The target is a bacterial AraC-type transcription regulator ligand-binding domain-containing protein, possibly just one domain of it.

Target sequence: MKVVDFSATRAAAITGYESHGATSVPLGDGEGEAHVYCLRFEPGGAIGRHPTGFGQLLLVIEGSGWVEGGDGERVALSSGQGAWLARGEGHAKGSDQGMTAVMIQVDDLAPRPEST

Starting nanobody, numbered sequentially along the chain: QVQLQESGGGLVQAGGSLRLSCAASGNTFSKYNFGWYRQAPGKERELVASIYSNGIPYYADSVKGRFTISRDNAKNTVYLQMNSLKPEDTAVYYCAATRGGFGFLVPSSRLFNIYWGQGTQVTVSS

In silico complex, binder last:
């Protein structure tokens, strides 16, 4: 599991084609079968430990939560943060206070430059 | 849409082996996750093994090390190899199919449809 940061402080300005007031953070690249979900956790909600069938990016959009990766260590995440999980990695996730997250799953999904 | 047909059930002595097959019809077999559920009399249907579209397997604790799920995309067939069978394994076994990265974590609904086979009886005598 790797933590990713897509907050505005890590974003690059988009200036081509007379663009202004817009920024981007690259989060990952992938190939193969893809699935995209919105996850909503009530306060105290959780998804129990299981292997991911795909490479996965879990991106916190609103609220805060936690992810436990293959090492079992719980990492806290807030809005503008996320987690990358390798295909087949055992993980659990949840939220004490409530969370909305977008989950991107791709067969071969690599996180962009926030690795290690 | 996918249609599922199980075979290979029967009567076996404790400690024996059976191989269940699930033939799937449809042109999108490679995009489905498959699972084997079982239901004993008076019990709720339970997931015993599943395999993602990409081949990642899952096993319930009660069958780990004894059962092996596999898929053959060329034959549109899913298998359950059941070894070291116990009387407690006696049930109707159902093949199931669903799409998406949650596999069988989500119950069947309008958003997360699960397709079912007709079932095949497995009886393990002592």

All structures and binding effects here are inferred by computation, not observed in experiments.

Step 1 is Gly100→Thr + Gly101→Leu, both in the binder's CDR3. So, this variant versus the starting design: it is predicted to bind more weakly. Neither has a reliable placement on the target, so there are no contacts to explain the difference. The starting design remains the current lead.

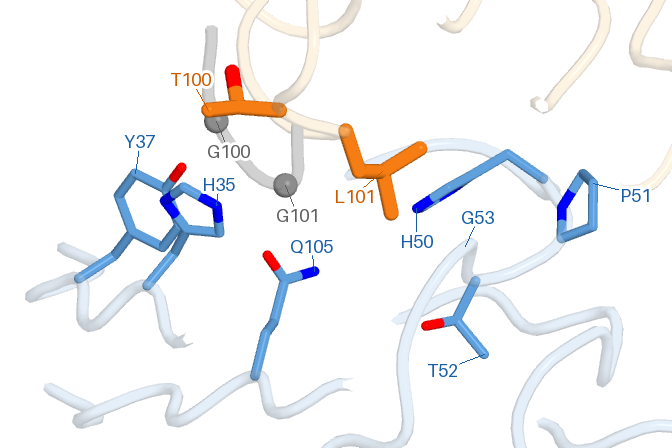
Gly100→Thr + Gly101→Leu near target His35, Tyr37 and Gln105, with old side chains in gray, new ones in orange and target residues in blue. Only one of the repeated predictions is pictured each time, with dashes for its possible hydrogen bonds; only those that persist from model to model count as bonds in the text.

Step 2 is Asn54→Ser in CDR2 + Gly101→Phe. One would expect this variant to bind more weakly than the current lead. It again puts bulk in place of a flexible glycine, but with no trustworthy binding position the cause stays open. Neither replacement is kept.

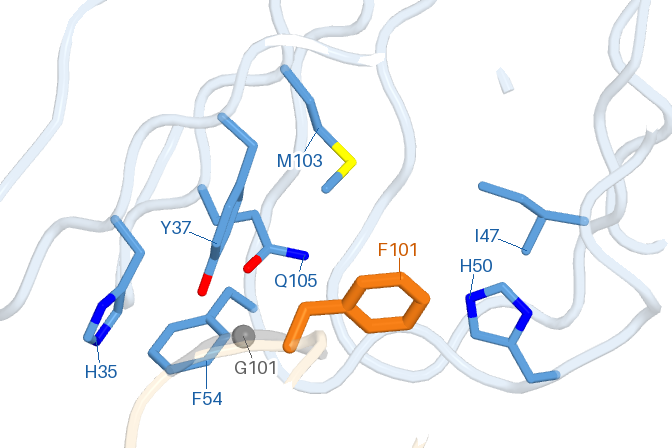
Gly101→Phe with target Tyr37, His50 and Gln105.

Step 3 is Pro57→Thr + Tyr58→Trp + Phe102→Asp + Leu105→Glu. If I had to sum up the prediction in a word, it'd be worse. CDR3 trades two hydrophobic side chains for acids while CDR2 also changes, and the model still cannot settle how the proteins meet. The set is dropped, with no verdict on its individual members.

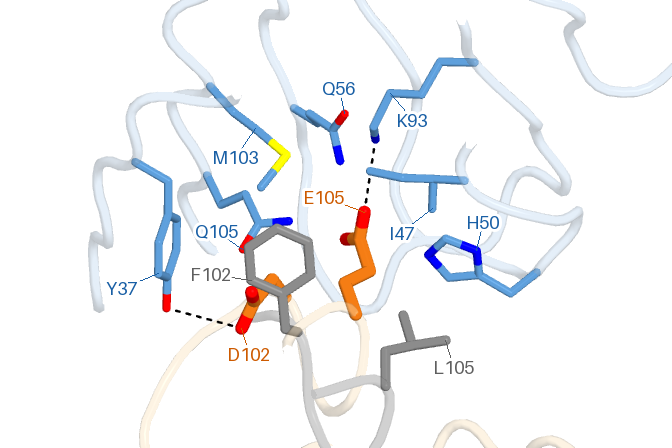
Phe102→Asp + Leu105→Glu with target Tyr37, Ile47, His50 and Lys93.

Step 4 is Asn54→Gln + Phe102→Leu. Against the current lead, the variant is predicted to bind tighter. A defined binding position now emerges. In CDR2, Gln54 rests against target Phe54 and hydrogen bonds to target Asp107, while in CDR3, Leu102 sits against target Tyr37. Glutamine's extra reach may help, as may leucine's smaller size, but the two can't be separated. Both are carried forward.

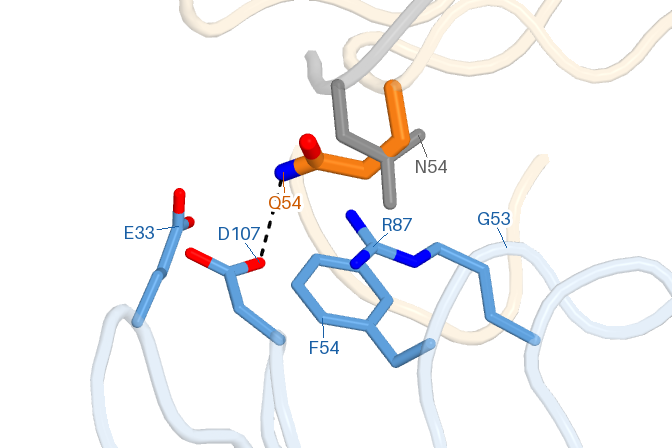
Asn54→Gln with target Gly53, Phe54 and Asp107.

Step 5 is Ser53→Arg + Gly100→Glu + Leu102→Asp. One would expect this variant to bind more tightly than the current lead. The binder's Ser53 only grazes target Phe54, whereas arginine forms salt bridges with target Glu33 and Asp107, a natural match for that acidic patch. Gly100 merely brushes target His35 and Tyr37, while Glu100 hydrogen bonds to Tyr37. Asp102 keeps leucine's contact with that tyrosine and adds a backbone hydrogen bond to target Gln105.

Elsewhere in the binder, Gln54 bonds to the backbone of target Gly53, Tyr58 meets target His50, and Arg99 pairs with target Glu33. Gly101 loses its backbone bond to target Gln105, and Leu105 eases away from target Ile47. The new polar contacts plausibly outweigh those losses, and all three replacements stay. Asp102 also appears in the rejected step 3 set, so its company evidently matters.

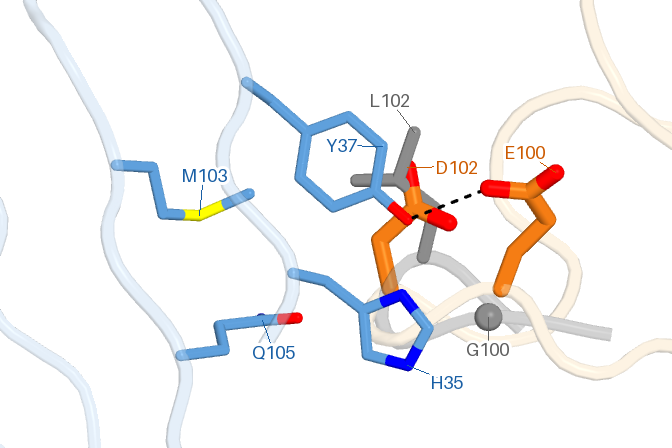
Gly100→Glu + Leu102→Asp with target His35, Tyr37 and Gln105.

Step 6 is Ile56→Ser + Gly101→Glu. My summary of the prediction would be much worse, and the model no longer finds a dependable fit. In the current lead, Ile56 in CDR2 lies against target Pro51 and Arg87, and Gly101 makes a backbone hydrogen bond to target Tyr37. Serine offers little hydrophobic surface, and glutamate may crowd a spot where the main chain comes close to the target. Both are discarded.

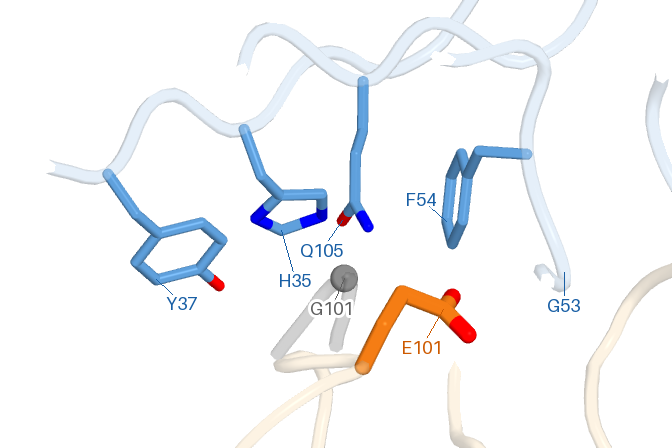
Gly101→Glu, laid onto the earlier design's pose, with target His35, Tyr37 and Gln105.

Step 7 is Tyr52→Pro + Asp102→Asn. This variant versus the current lead: far weaker predicted binding, with no clear placement. The binder's Tyr52, in CDR2, lies across target Pro51, Thr52 and Gly53 and hydrogen bonds to the Pro51 backbone. Proline removes that broad ring and constrains the loop. Asparagine is the milder change, though losing the charge beside target Tyr37 could also matter. The current lead stands.

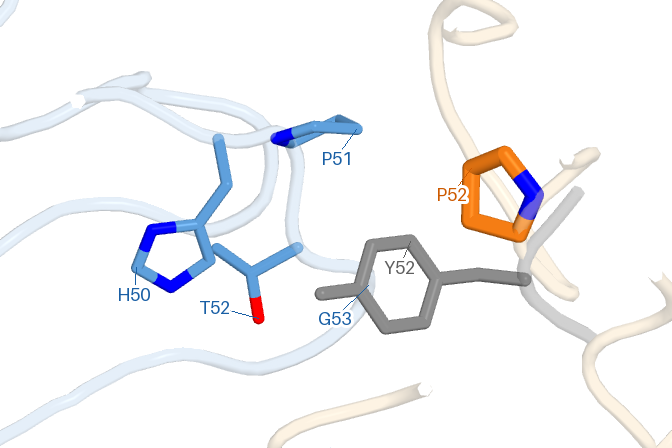
Tyr52→Pro with target Pro51, Thr52 and Gly53.

Step 8 is Gln54→Asp + Glu100→Ser. One would expect far weaker binding than with the current lead, and the binder's position becomes uncertain. Gln54 hydrogen bonds to target Asp107 and the Gly53 backbone and leans on target Arg87. Aspartate is shorter and would bring a negative charge near Asp107. Serine, meanwhile, may not reach target Tyr37 as Glu100 does. Neither goes forward.

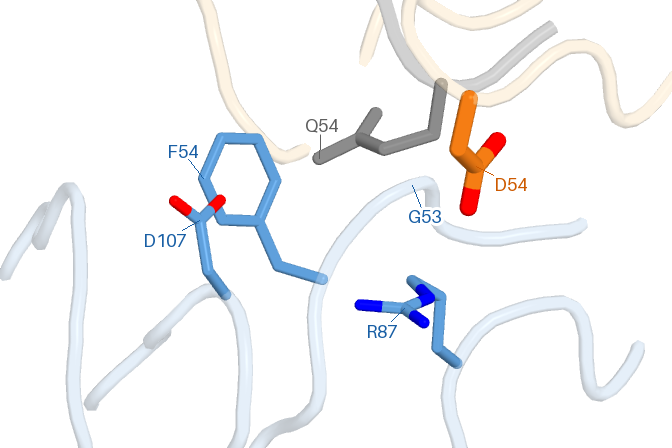
Gln54→Asp with target Gly53, Arg87 and Asp107.

Step 9 is Lys31→Asp in CDR1 + Tyr52→His. Summed up, the prediction is much worse, with no convincing arrangement of the complex. Lys31 only just reaches target Glu33, but an acid there could be repelled. Histidine is smaller and more polar than tyrosine and may cover target Pro51 to Gly53 less well. Either could be responsible, and both are dropped.

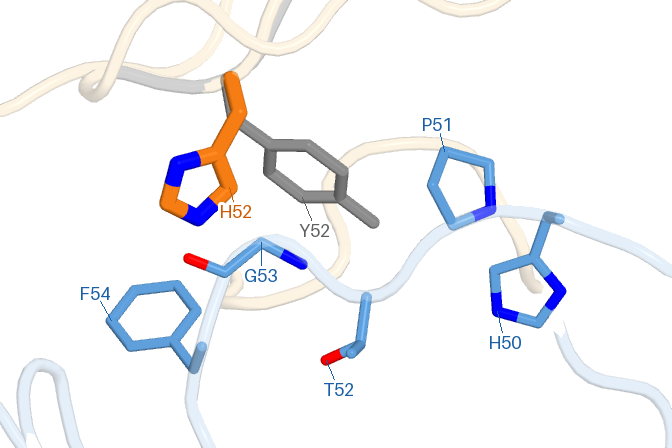
Tyr52→His, laid onto the earlier design's pose, with target Pro51, Thr52 and Gly53.

Step 10 is Tyr52→Lys + Ile56→Lys + Gly101→Leu. Next to the current lead, this variant is predicted to bind far more weakly, and it cannot be placed reliably. Flexible, charged chains replace the binder's ring and branched side chain around target Pro51, and one would also sit near target Arg87. Leucine may additionally disturb Gly101's backbone bond to target Tyr37. The set is rejected.

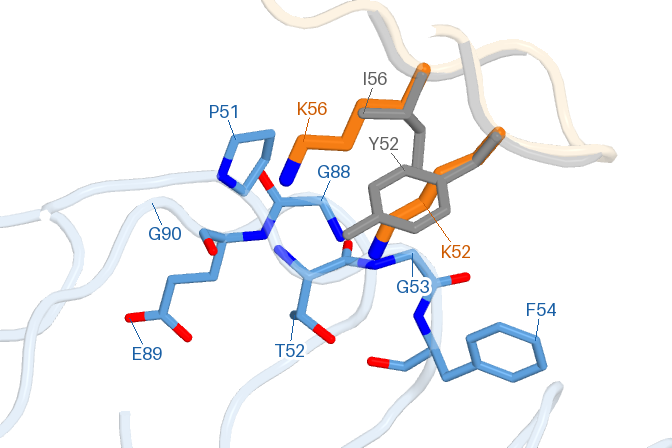
Tyr52→Lys + Ile56→Lys, laid onto the earlier design's pose, with target Pro51, Gly53 and Gly88.

Step 11 is Ile56→Phe + Leu105→Tyr. One would expect this variant to bind more tightly than the current lead. Phe56 keeps isoleucine's contacts with target Pro51 and Arg87 and extends to Gly88. In CDR3, Leu105 only skims target Ile47 and His50, whereas tyrosine settles against both and hydrogen bonds to target His50 and Lys93. A ring with a polar tip seems well suited to that mixed surface.

The binder's Gln54 also closes up against target Gly53, and Gly101 regains its backbone bond to target Gln105. Tyr52 gives up its bond to the target's Pro51 backbone, and Tyr58 loosens from that proline. The pair shares the credit and enters the current lead.

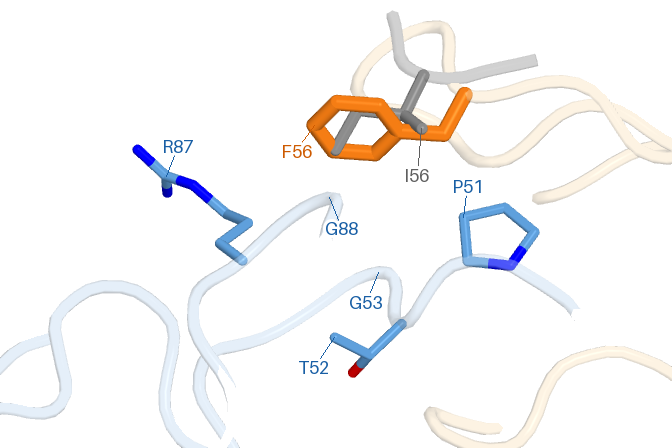
Ile56→Phe with target Pro51, Arg87 and Gly88.

Step 12 is Tyr52→Phe + Arg110→Lys. In a word, the prediction is neutral. Phenylalanine lies against target Pro51 and Gly53 just as tyrosine does, suggesting that the hydroxyl is dispensable at this stage. Position 110 in CDR3 makes no lasting target contact with either side chain. The current lead is unchanged.

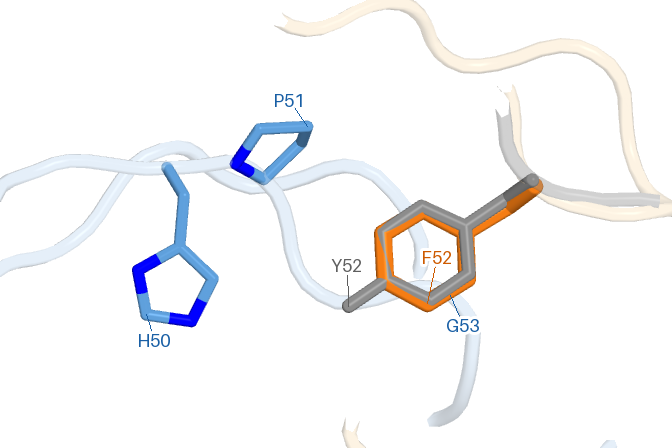
Tyr52→Phe with target His50, Pro51 and Gly53.

Step 13 is Gln54→Asn + Tyr105→Glu. This variant versus the current lead: predicted binding is far weaker, and the docking becomes unreliable. Asparagine may be too short to keep Gln54's hydrogen bond to the target's Gly53 backbone. Glutamate could in principle pair with target Lys93, but it lacks the ring that Tyr105 lays against target Ile47 and His50. Both are discarded.

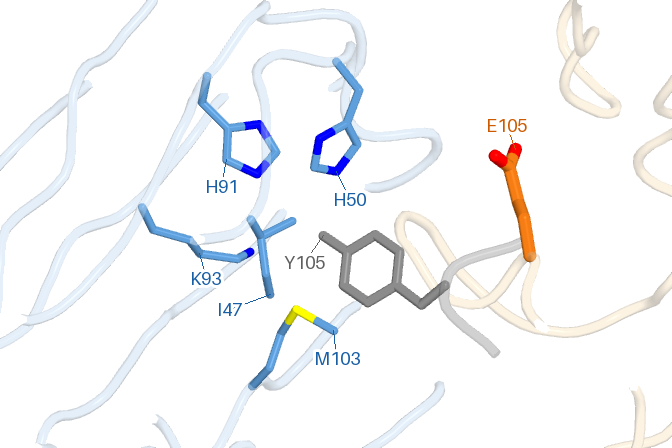
Tyr105→Glu, laid onto the earlier design's pose, with target Ile47, His50 and Lys93.

Step 14 is Asp102→Tyr + Tyr105→Ala. One would expect much weaker binding than with the current lead, although this variant does keep a defined position. Tyr102 retains the contact with target Tyr37 and adds Leu39, and Gln54 picks up a hydrogen bond to target Asp107. But Ala105 has no consistent contact, so the packing and hydrogen bonds around target Ile47, His50 and Lys93 vanish. The binder's Tyr52 and Phe56 also slip off target Pro51. Losing Tyr105 looks the likeliest cause, though it isn't tested alone. Neither replacement is kept.

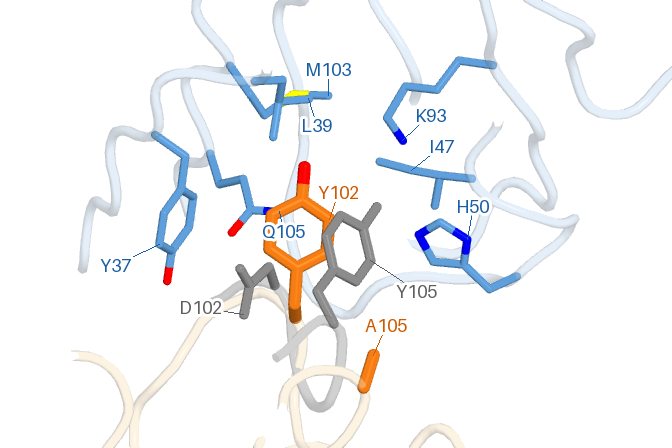
Asp102→Tyr + Tyr105→Ala with target Tyr37, Leu39, Ile47, His50 and Lys93.

Step 15 is Tyr52→Phe + Tyr58→Trp + Thr98→Asn + Pro107→Thr. My one-word summary of the prediction would be better. Tyr58 in CDR2 sits at the fringe of target Arg49, His50 and Pro51, while the larger tryptophan rests on His50 and hydrogen bonds to the Arg49 backbone. Phe52 preserves the contacts with target Pro51 and Gly53. Nearby, Phe56 gains target Gly53, and Tyr105 gains target Met103.

Binder positions 98 and 107 in CDR3 have no stable target contact before or after, though they could influence loop shape. Trp58 is the most visible explanation, but it isn't isolated, and it belongs to the rejected step 3 set too. All four replacements are carried forward.

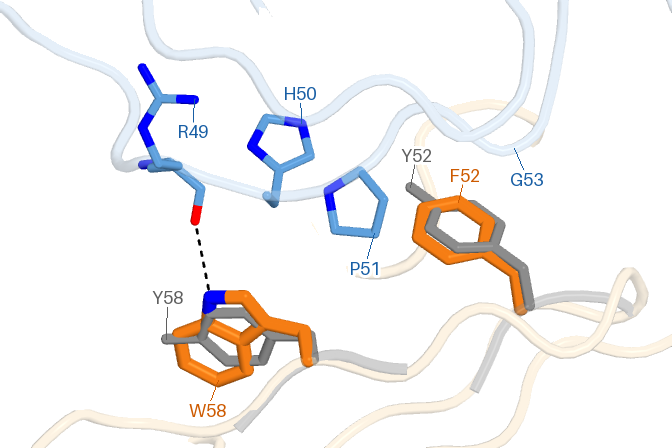
Tyr52→Phe + Tyr58→Trp with target Arg49, His50, Pro51 and Gly53.

Step 16 is Thr28→Gly in CDR1 + Pro57→His + Arg110→Lys. Set against the current lead, the variant is predicted to bind about the same. Binder positions 28 and 110 do not engage the target steadily, and histidine at 57 only grazes target Pro51, as proline does. With little changed at the interface, the current lead stays.

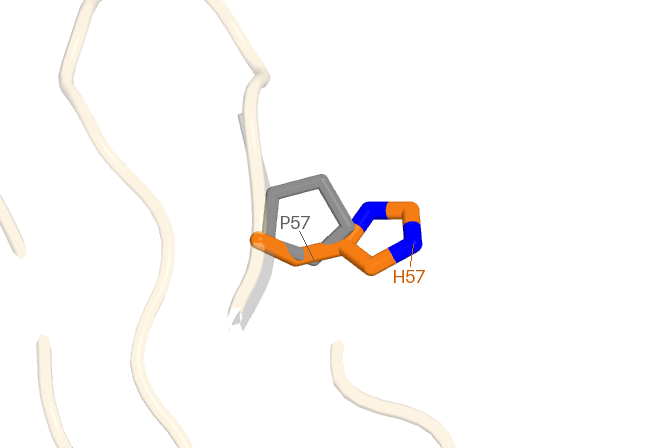
Pro57→His, with no target residue close enough to be drawn.

The best design overall is the one from step 15, which combines the replacements from steps 4, 5, 11 and 15, with Asp102 superseding Leu102. It is predicted to bind far better than the starting nanobody, although the modelled interface is only moderately certain.

Final sequence: QVQLQESGGGLVQAGGSLRLSCAASGNTFSKYNFGWYRQAPGKERELVASIFRQGFPWYADSVKGRFTISRDNAKNTVYLQMNSLKPEDTAVYYCAANREGDGFYVTSSRLFNIYWGQGTQVTVSS

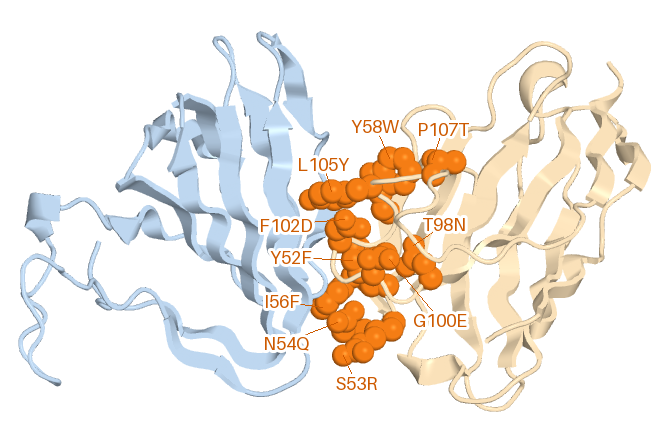
The whole final complex, with the target in pale blue, the binder in pale orange and side chains that differ from the start as orange spheres.

The predictions favor a binder that grips this target with CDR2 and CDR3. In CDR2, they favor large aromatic side chains: Phe or Tyr at 52 over target Pro51 and Gly53, Phe at 56 reaching target Arg87 and Gly88, and Trp at 58 against target His50 and the Arg49 backbone. Between them, Arg53 supplies a positive charge for target Glu33 and Asp107, and Gln54 a long neutral amide for the target's Gly53 backbone.

In CDR3, the favored arrangement is Glu100, Gly101 and Asp102 around target Tyr37, with backbone hydrogen bonds from 101 and 102 to target Gln105 and the binder's unchanged Phe112 also resting on Tyr37. Position 105 appears to want tyrosine, which lies among target Leu39, Ile47, His50, Lys93 and Met103 while hydrogen bonding to His50 and Lys93.

Since every replacement is tried in combination, the cautions are inferences too. The predictions argue against Pro, His or Lys at binder position 52, Ser or Lys at 56, shorter side chains at 54, bulk at 101, and Ala or Glu at 105. The changes tried together at 28, 57 and 110, on the edge of the interface or outside it, make little predicted difference.